# Shaping a nanobody against a surface-adhesin protein E-like domain

The target is a surface-adhesin protein E-like domain-containing protein from Betaproteobacteria, possibly just one domain of it: MLGIAVCLLAAPGWANGPWEVVLETPAEVVAVDRSSLRRDTHRVSFRERRSLRGGQLDAYSQRPLREVLVKRVIDCRTRRIATLSNAVFSNDDALVEHRAVHLSDAVWKSVRQDDPVFRQVCGGS

The starting binder is a nanobody (VHH): QVQLVESGGALVQPGGSLRLSCAASGFTVDTYFPRWYRQAPGKEREWVAGMLSFTTITSYEDSVKGRFTISRDDARNTVYLQMNSLKPEDTAVYYCNVLGGGEYWGQGTQVTVSS

Co-folded model of the target and the binder:
Amino acid sequence: MLGIAVCLLAAPGWANGPWEVVLETPAEVVAVDRSSLRRDTHRVSFRERRSLRGGQLDAYSQRPLREVLVKRVIDCRTRRIATLSNAVFSNDDALVEHRAVHLSDAVWKSVRQDDPVFRQVCGGS
Amino acid sequence: QVQLVESGGALVQPGGSLRLSCAASGFTVDTYFPRWYRQAPGKEREWVAGMLSFTTITSYEDSVKGRFTISRDDARNTVYLQMNSLKPEDTAVYYCNVLGGGEYWGQGTQVTVSS
């Protein structure tokens, strides 16, 4: 059971503009853009930001990376999630990668009920 | 509880190819940074390759660049290491590692490159 510690990290007591931090790890800070939530029946689309921690991730690329912005959709009834697009930015603001797929081509995966992103997106409604 | 299981290690001749697999359970792999490490007899474990989740960005230790390729199959929740042009110095136990929300290791799979 991911208990109180994950919940405390996923529901911080301060607002950071439209981005709410839901998880911090040694590799990244994960936030959800609350203003981007769009519900269509059981499915909620939203933007997610993964702010990459310096030093630890520099070994993964030829450029120091700052963040990954993703658009995702969760089916809250079936607990399935798919990633629809990404944009990867370097520390010097260069767009290193941008990819998108049509929803009909998206790869759906199970997401745990205790997943901090799932809880933020599906738990409030 | 994330679990990682490596497979695909074998005895292979120099110049050969091998594909290692790391099957993850716990359904959180795409929130982590998959990596491969290896440990040769009498040496410390060393980083080999890594990738950044939700991207195509990959990175490699210099001695394996151009020969090894890390990849991911999101539908199967599996990370791969394609190893081409294998050399005797690639002989090691290869470990899958995932970082994010914790650090998780597999038990390793043996690769032996010998005539």

Numbering runs sequentially along each chain, without an antibody scheme. Target residues are labelled as such, and all others belong to the binder.

The site is largely a surface of beta strands, met mainly by the binder's CDR2 loop. Phe54 rests against target Arg50, Val70, Arg72 and Thr83. Leu52, Thr55 and Ile57 cover a hydrophobic patch of target Leu52, Leu65, Val68 and Val88, while Thr56 hydrogen-bonds to target Glu97. CDR1 and CDR3 add further contacts.

Nothing here is measured in a lab: the structures are predicted, and each effect is judged from the model's assessment of the interface. Each design is built on, and compared with, the best so far, called the working design.

## Design 1: T31N and F33L

Thr31 grazes target Arg50, and Phe33 lies against target Ala27, Leu52 and Leu57. The mutations are predicted to be tolerated, but bring no gain and are not kept. The pose shifts, and Asn31 hydrogen-bonds to target Arg50 and Arg72. These bonds, with new contacts at target Asp58 and Ala59, may offset the packing that Leu33 gives up.

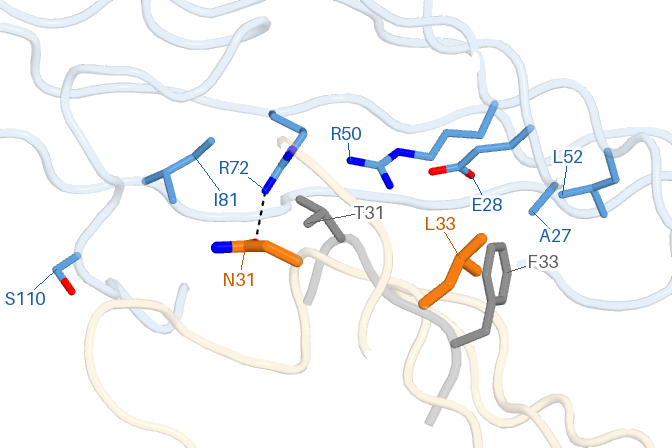
F33L and T31N near target Ala27, Arg50 and Arg72, with old side chains gray, new ones orange and target residues blue. Throughout, dashed lines are the polar contacts of just the one model drawn; some don't hold up in repeat predictions, and the text doesn't count them.

## Design 2: F27Y, L52P and I57S

Phe27 brushes target Ser110, Leu52 covers target Leu52 and Val68, and Ile57 meets target Leu65. By the model, this design is far less likely to bind. No reliable pose emerges, but proline may distort CDR2 while serine removes hydrophobic surface.

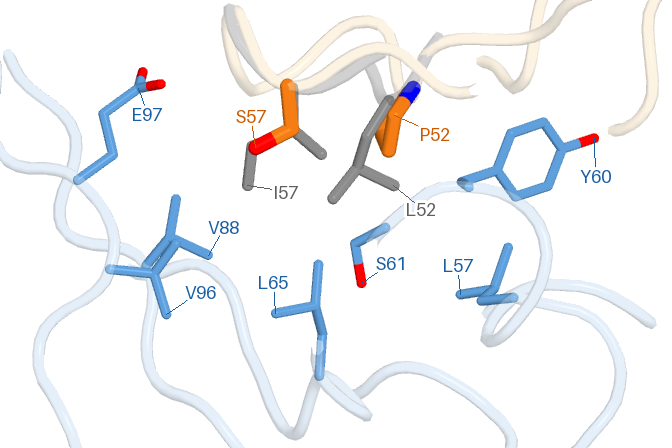
I57S and L52P laid onto the working design's pose, near target Leu65 and Val88.

## Design 3: I57K, L99Y and G100V

Ile57 touches target Leu65, Leu99 touches target Ala27, and Gly100 has no steady partner. The mutations are predicted to diminish binding sharply. The model cannot place this binder confidently; a charge on the hydrophobic patch is one plausible cause.

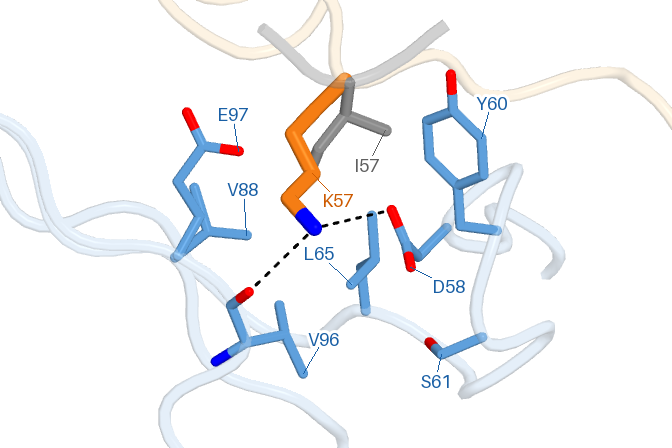
I57K beside target Leu65, Val88 and Val96.

## Design 4: T28S, R35V and M51L

Thr28 makes no lasting contact, while Arg35 and Met51 only skim target Tyr60. The set is predicted to be highly damaging, and the pose becomes uncertain. Such faint contacts do not explain this, though Arg35 or Met51 may support the nanobody's own structure.

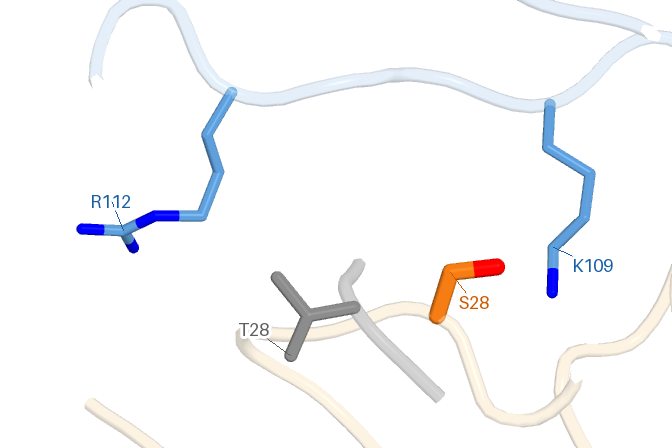
T28S laid onto the working design's pose, near target Lys109 and Arg112.

## Design 5: T28D, G100S and G101R

Of the old residues, only Gly101 makes even light contact, with target Thr25. The modelled interaction gets stronger, and this becomes the working design. Arg101 reaches target Leu23 and Pro116, Ser100 brushes target Thr25, and Leu99 adds target Pro26. The broader CDR3 footprint probably outweighs any repulsion between Asp28 and target Asp115.

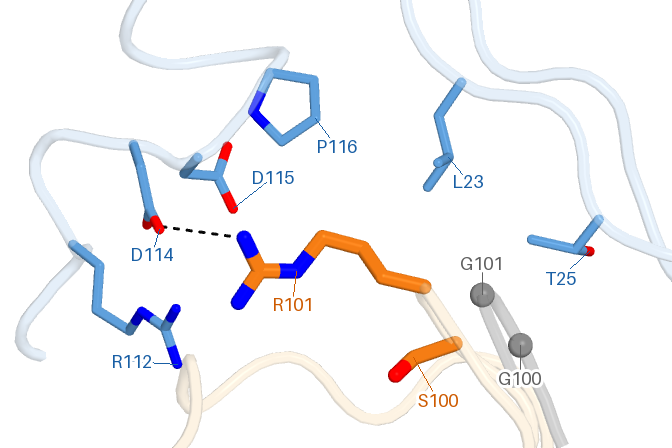
G101R and G100S near target Leu23, Thr25 and Pro116.

## Design 6: G26A, V29I and S59Q

Gly26 grazes target Arg112, Val29 has no steady contact, and Ser59 sits against target Tyr60. The mutations are predicted to weaken binding. Gln59 meets target Ser61 instead, and the other two gain nothing, so a longer side chain may fit poorly beside this target loop.

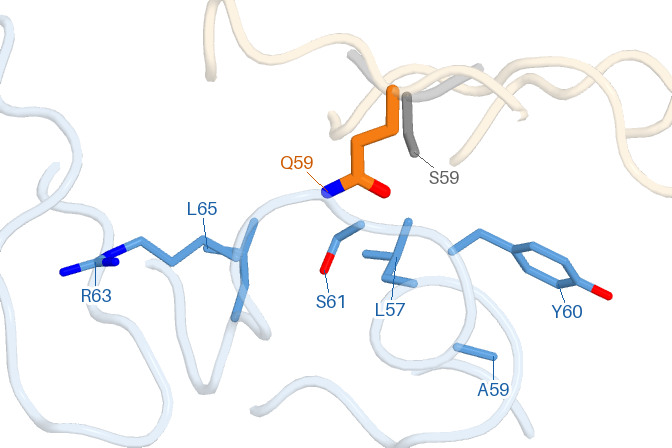
S59Q beside target Tyr60 and Ser61.

## Design 7: I57Y and S59D

Ile57 lies on target Leu65 and Val88, and Ser59 on target Tyr60. This design is less likely to bind, by the model. Tyr57 contacts target Leu57, Leu65 and Val96, but Asp59 makes little contact. Leu52 is drawn off its former partners and Phe54 loses target Arg72, suggesting that the bulky ring unsettles CDR2.

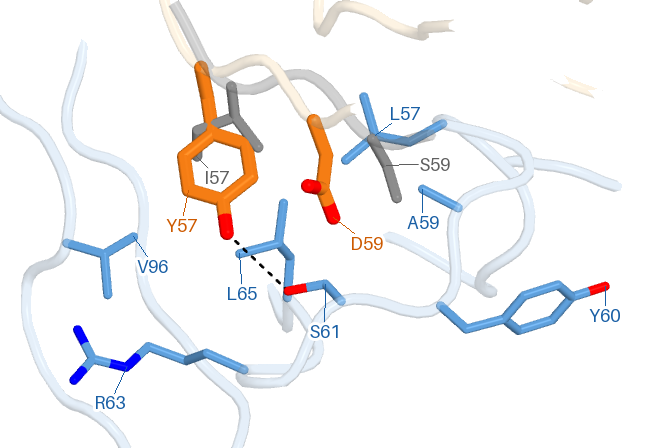
I57Y and S59D near target Leu57, Ser61, Leu65 and Val96.

## Design 8: F27V and L52I

Phe27 skims target Arg112, and Leu52 rests on target Leu52 and Val68. The pair is predicted to boost binding and is carried forward. Val27 has no steady contact, while Ile52 settles on target Leu65. A beta-branched side chain may suit the patch, although neither mutation is tested alone.

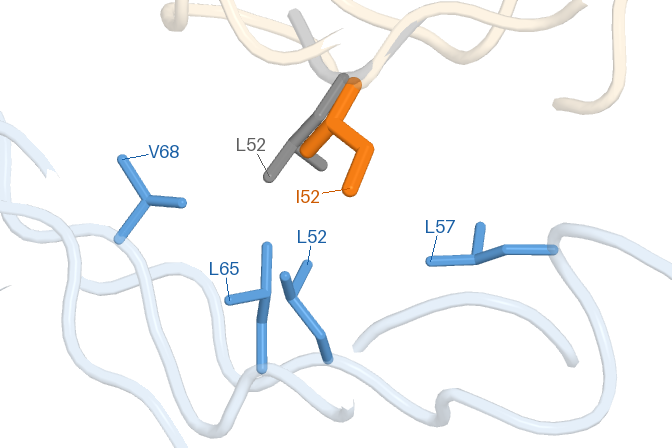
L52I among target Leu52, Leu65 and Val68.

## Design 9: T58K and L99Y

Thr58 has no regular partner, and Leu99 touches target Ala27. The mutations are predicted to be advantageous, and both are kept. Tyr99 spreads across target Thr25, Pro26 and Ala27, while Lys58 only brushes target Asp58 and Ala59. Phe33 loses its packing, but Tyr32 gains a hydrogen bond to target Asp115. The wider ring at 99 plausibly helps, which hints that L99Y was not the problem in design 3.

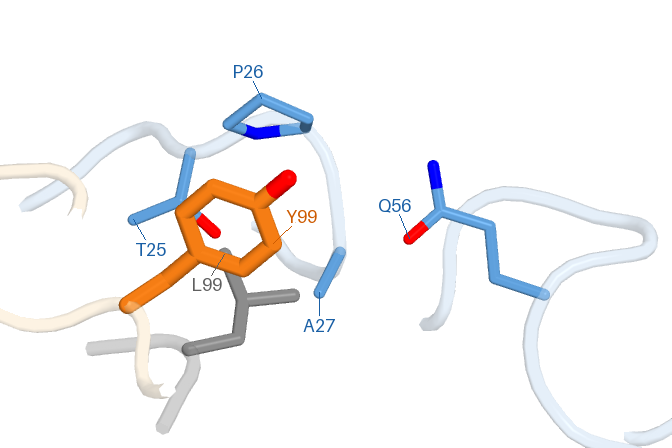
L99Y near target Thr25, Pro26 and Ala27, with the old binder laid onto the new pose.

## Design 10: Y32R, F54Y and S59E

Tyr32 contacts target Leu23 and Asp115, Phe54 nestles among target Arg50, Val70 and Arg72, and Ser59 grazes target Leu57 and Asp58. The modelled interaction gets much weaker. With no dependable pose and three parts of the interface altered, the cause cannot be assigned.

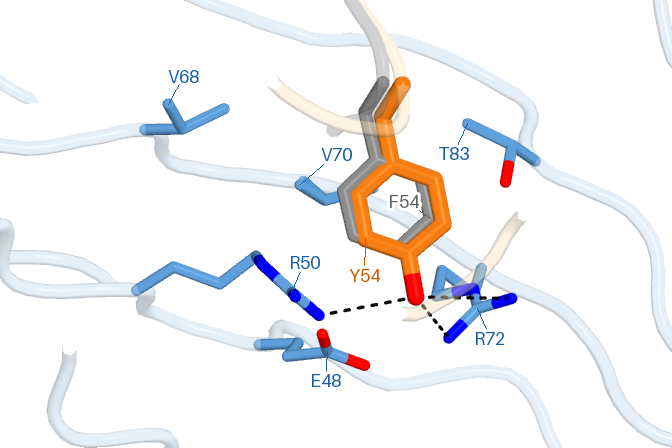
F54Y among target Glu48, Arg50, Val70 and Arg72.

## Design 11: D30E, F33S and T55S

Asp30 forms a salt bridge with target Lys109, Phe33 now lacks a steady partner, and Thr55 touches target Val68 and Val88. The set is predicted to strengthen binding and joins the working design. Glu30 keeps the bridge, Ser33 stays free, Ser55 hydrogen-bonds to target Glu97, and Ile57 adds target Val96. Closer seating of CDR2 on that strand may explain the gain.

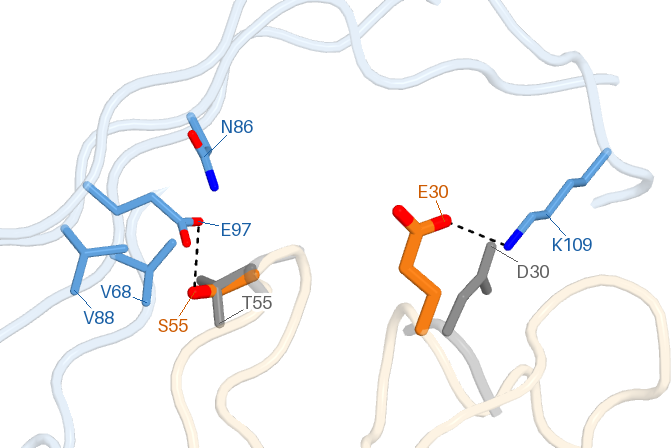
T55S and D30E near target Val88, Glu97 and Lys109.

## Design 12: G26F and I52S

Gly26 lightly touches target Arg112, while Ile52 covers target Leu52 and Leu65. The model makes binding far less likely and finds no convincing pose. Serine probably leaves those leucines uncovered, and replacing glycine may also strain CDR1.

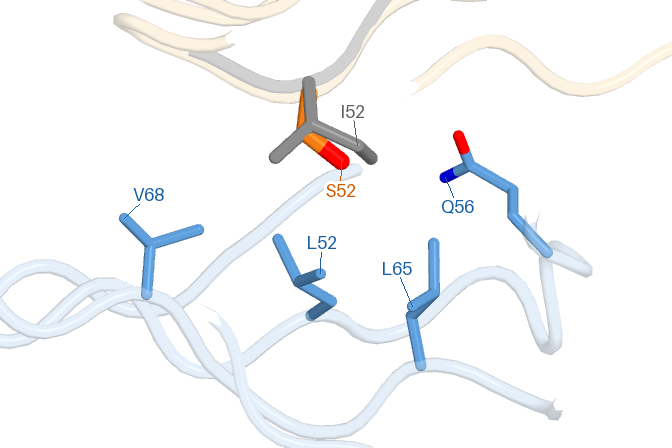
I52S laid onto the working design's pose, near target Leu52 and Leu65.

## Design 13: T31D, Y99L and R101A

Thr31 hydrogen-bonds to target Arg50 and Arg72, and Tyr99 covers target Thr25 and Pro26. Arg101 pairs with target Asp114 and rests on target Pro116. The mutations are predicted to diminish binding. Asp31 gains salt bridges to target Arg72 and Lys109, and Leu99 meets target Pro26 and Ala27. However, Ala101 loses the arginine's contacts and Tyr32 its bond to target Asp115, which may cost more than the bridges return.

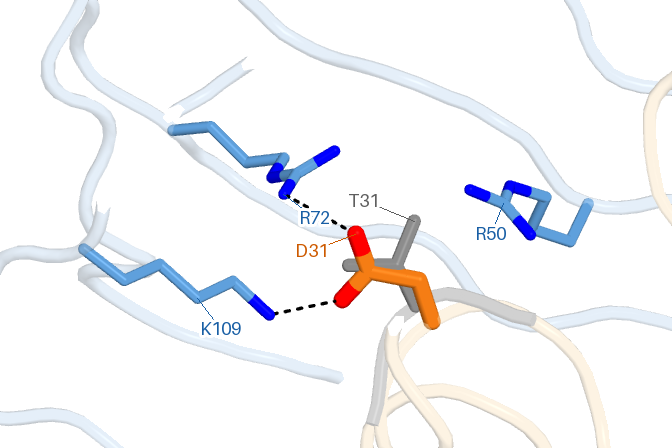
T31D beside target Arg50, Arg72 and Lys109.

## Design 14: T31D, K58H and Y99K

Thr31 and Tyr99 start as above, and Lys58 shares a backbone hydrogen bond with target Ala59. The modelled interaction gets weaker. His58 keeps that bond and Asp31 makes both bridges, but Lys99 misses target Thr25, and Tyr32 and Ser55 lose hydrogen bonds. Designs 13 and 14 both add Asp31 and remove Tyr99, so either change could be responsible.

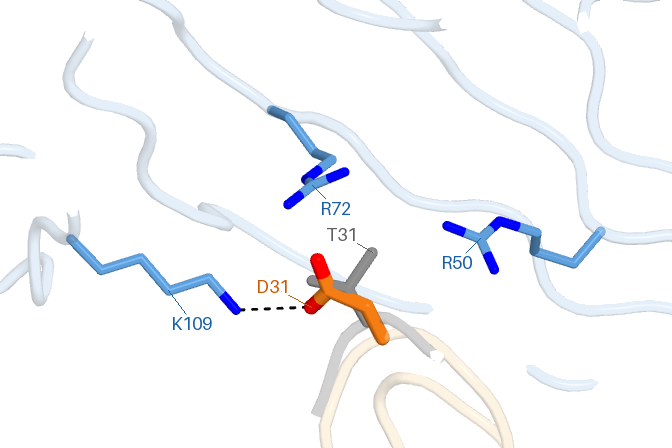
T31D with target Arg50, Arg72 and Lys109 around it.

## Design 15: F54Y and S59A

Phe54 sits among target Arg50, Val70 and Arg72. Ser59 touches target Gln56 and hydrogen-bonds to the backbone of target Leu57. The pair is predicted to be severely damaging. Tyr54 adds hydrogen bonds to target Glu48, Arg50 and Arg72, while Ala59 loses contact and Lys65 releases target Gln62. Burying a hydroxyl may cost more in desolvation than its bonds repay, or the loss of Ser59 may dominate.

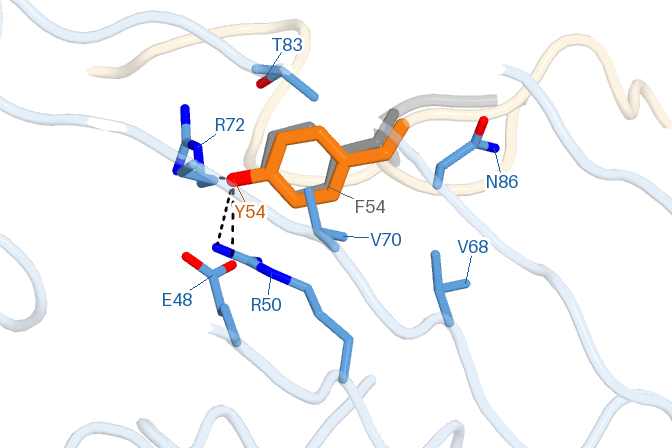
F54Y near target Glu48, Arg50, Arg72 and Asn86.

## Design 16: E30Y, T56K and I57M

Glu30 pairs with target Lys109, Thr56 bonds to target Glu97, and Ile57's partners include target Leu65, Val88 and Val96. Binding is predicted to weaken greatly. There is no trustworthy pose, but a salt bridge, a hydroxyl bond and branched packing are probably lost together.

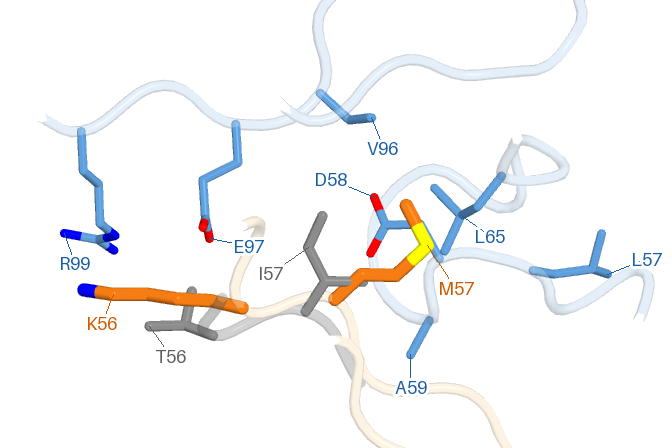
I57M and T56K laid onto the working design's pose, near target Leu65, Glu97 and Arg99.

## Design 17: F54K and Y99K

Phe54 lies against target Arg50, Val70 and Arg72, and Tyr99 against target Thr25 and Pro26. By the model, the design is much less likely to bind, and its placement is unresolved. Both rings are gone, and the target arginines would probably repel Lys54.

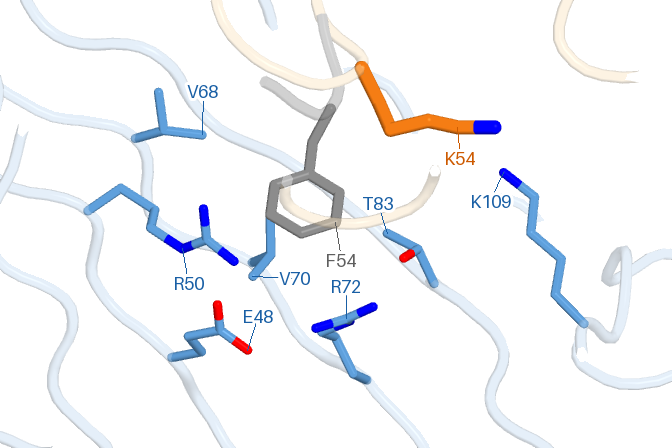
F54K laid onto the working design's pose, near target Arg50, Val70 and Arg72.

## Design 18: S53G and I57M

Ser53 skims target Glu28, Arg50 and Val68, while Ile57 covers the patch around target Val88. The mutations are predicted to diminish binding steeply. Met57 keeps most partners but loses target Val88, and Tyr32, Ser55 and Ser59 also shed contacts. Glycine and methionine are both more flexible than what they replace and may loosen CDR2.

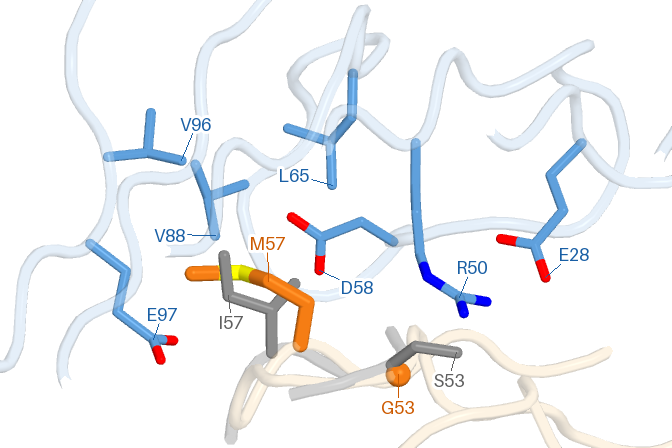
I57M and S53G near target Arg50, Leu65, Val88 and Val96.

## Design 19: I52W and T56E

Ile52 rests on target Leu52 and Leu65, and Thr56 holds target Glu97 through backbone and side-chain hydrogen bonds. The modelled interaction gets far weaker. Trp52 reaches the same leucines in a shifted pose, and Glu56 keeps only the backbone bond. Excess bulk and repulsion from target Glu97 are both plausible reasons.

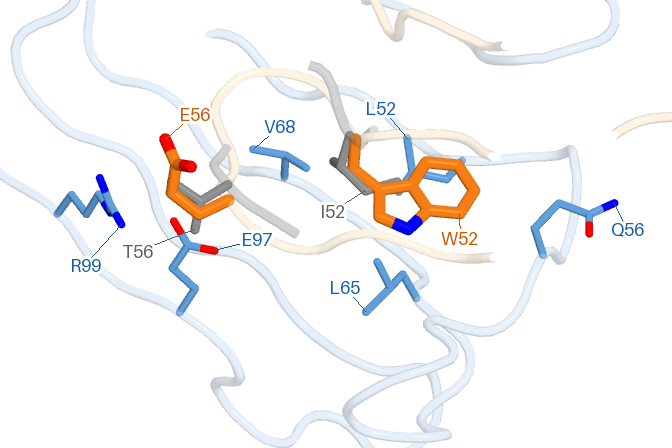
I52W and T56E near target Leu52, Leu65 and Glu97.

## The final design

Design 11 is the best overall and is far more likely to bind than the start, by the model. It carries F27V, T28D, D30E, F33S, L52I, T55S, T58K, L99Y, G100S and G101R.

Its sequence is: QVQLVESGGALVQPGGSLRLSCAASGVDVETYSPRWYRQAPGKEREWVAGMISFSTIKSYEDSVKGRFTISRDDARNTVYLQMNSLKPEDTAVYYCNVYSRGEYWGQGTQVTVSS

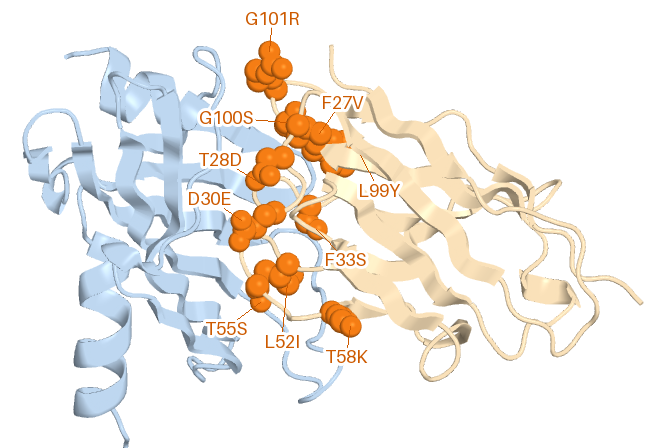
The final complex, with the target pale blue, the binder pale orange and side chains that differ from the start as orange spheres.

## What this target wants from a binder

Because the mutations come in groups, each preference is an inference. The predictions favor a hydrophobic CDR2 core: Phe54 against target Val70 and its neighbouring arginines, and isoleucines at 52 and 57 on the target's leucine and valine patch. Around it they favor small hydroxyl side chains, with Ser55 and Thr56 bonding to target Glu97 and Ser59 to the backbone of target Leu57.

At the edges, the favored design sets acidic residues at 28 and 30 beside target Lys109, with Thr31 bonding to target Arg72 and Tyr32 to target Asp115. In CDR3, Tyr99 covers target Thr25 and Pro26, and Arg101 pairs with target Asp114.

The predictions disfavor designs with polar or oversized residues at 52 and 57, methionine at 57, charge at 56, or replacements for Phe54 and Ser59. Extra hydrogen bonds and salt bridges bring no assured predicted gain when established contacts are lost with them.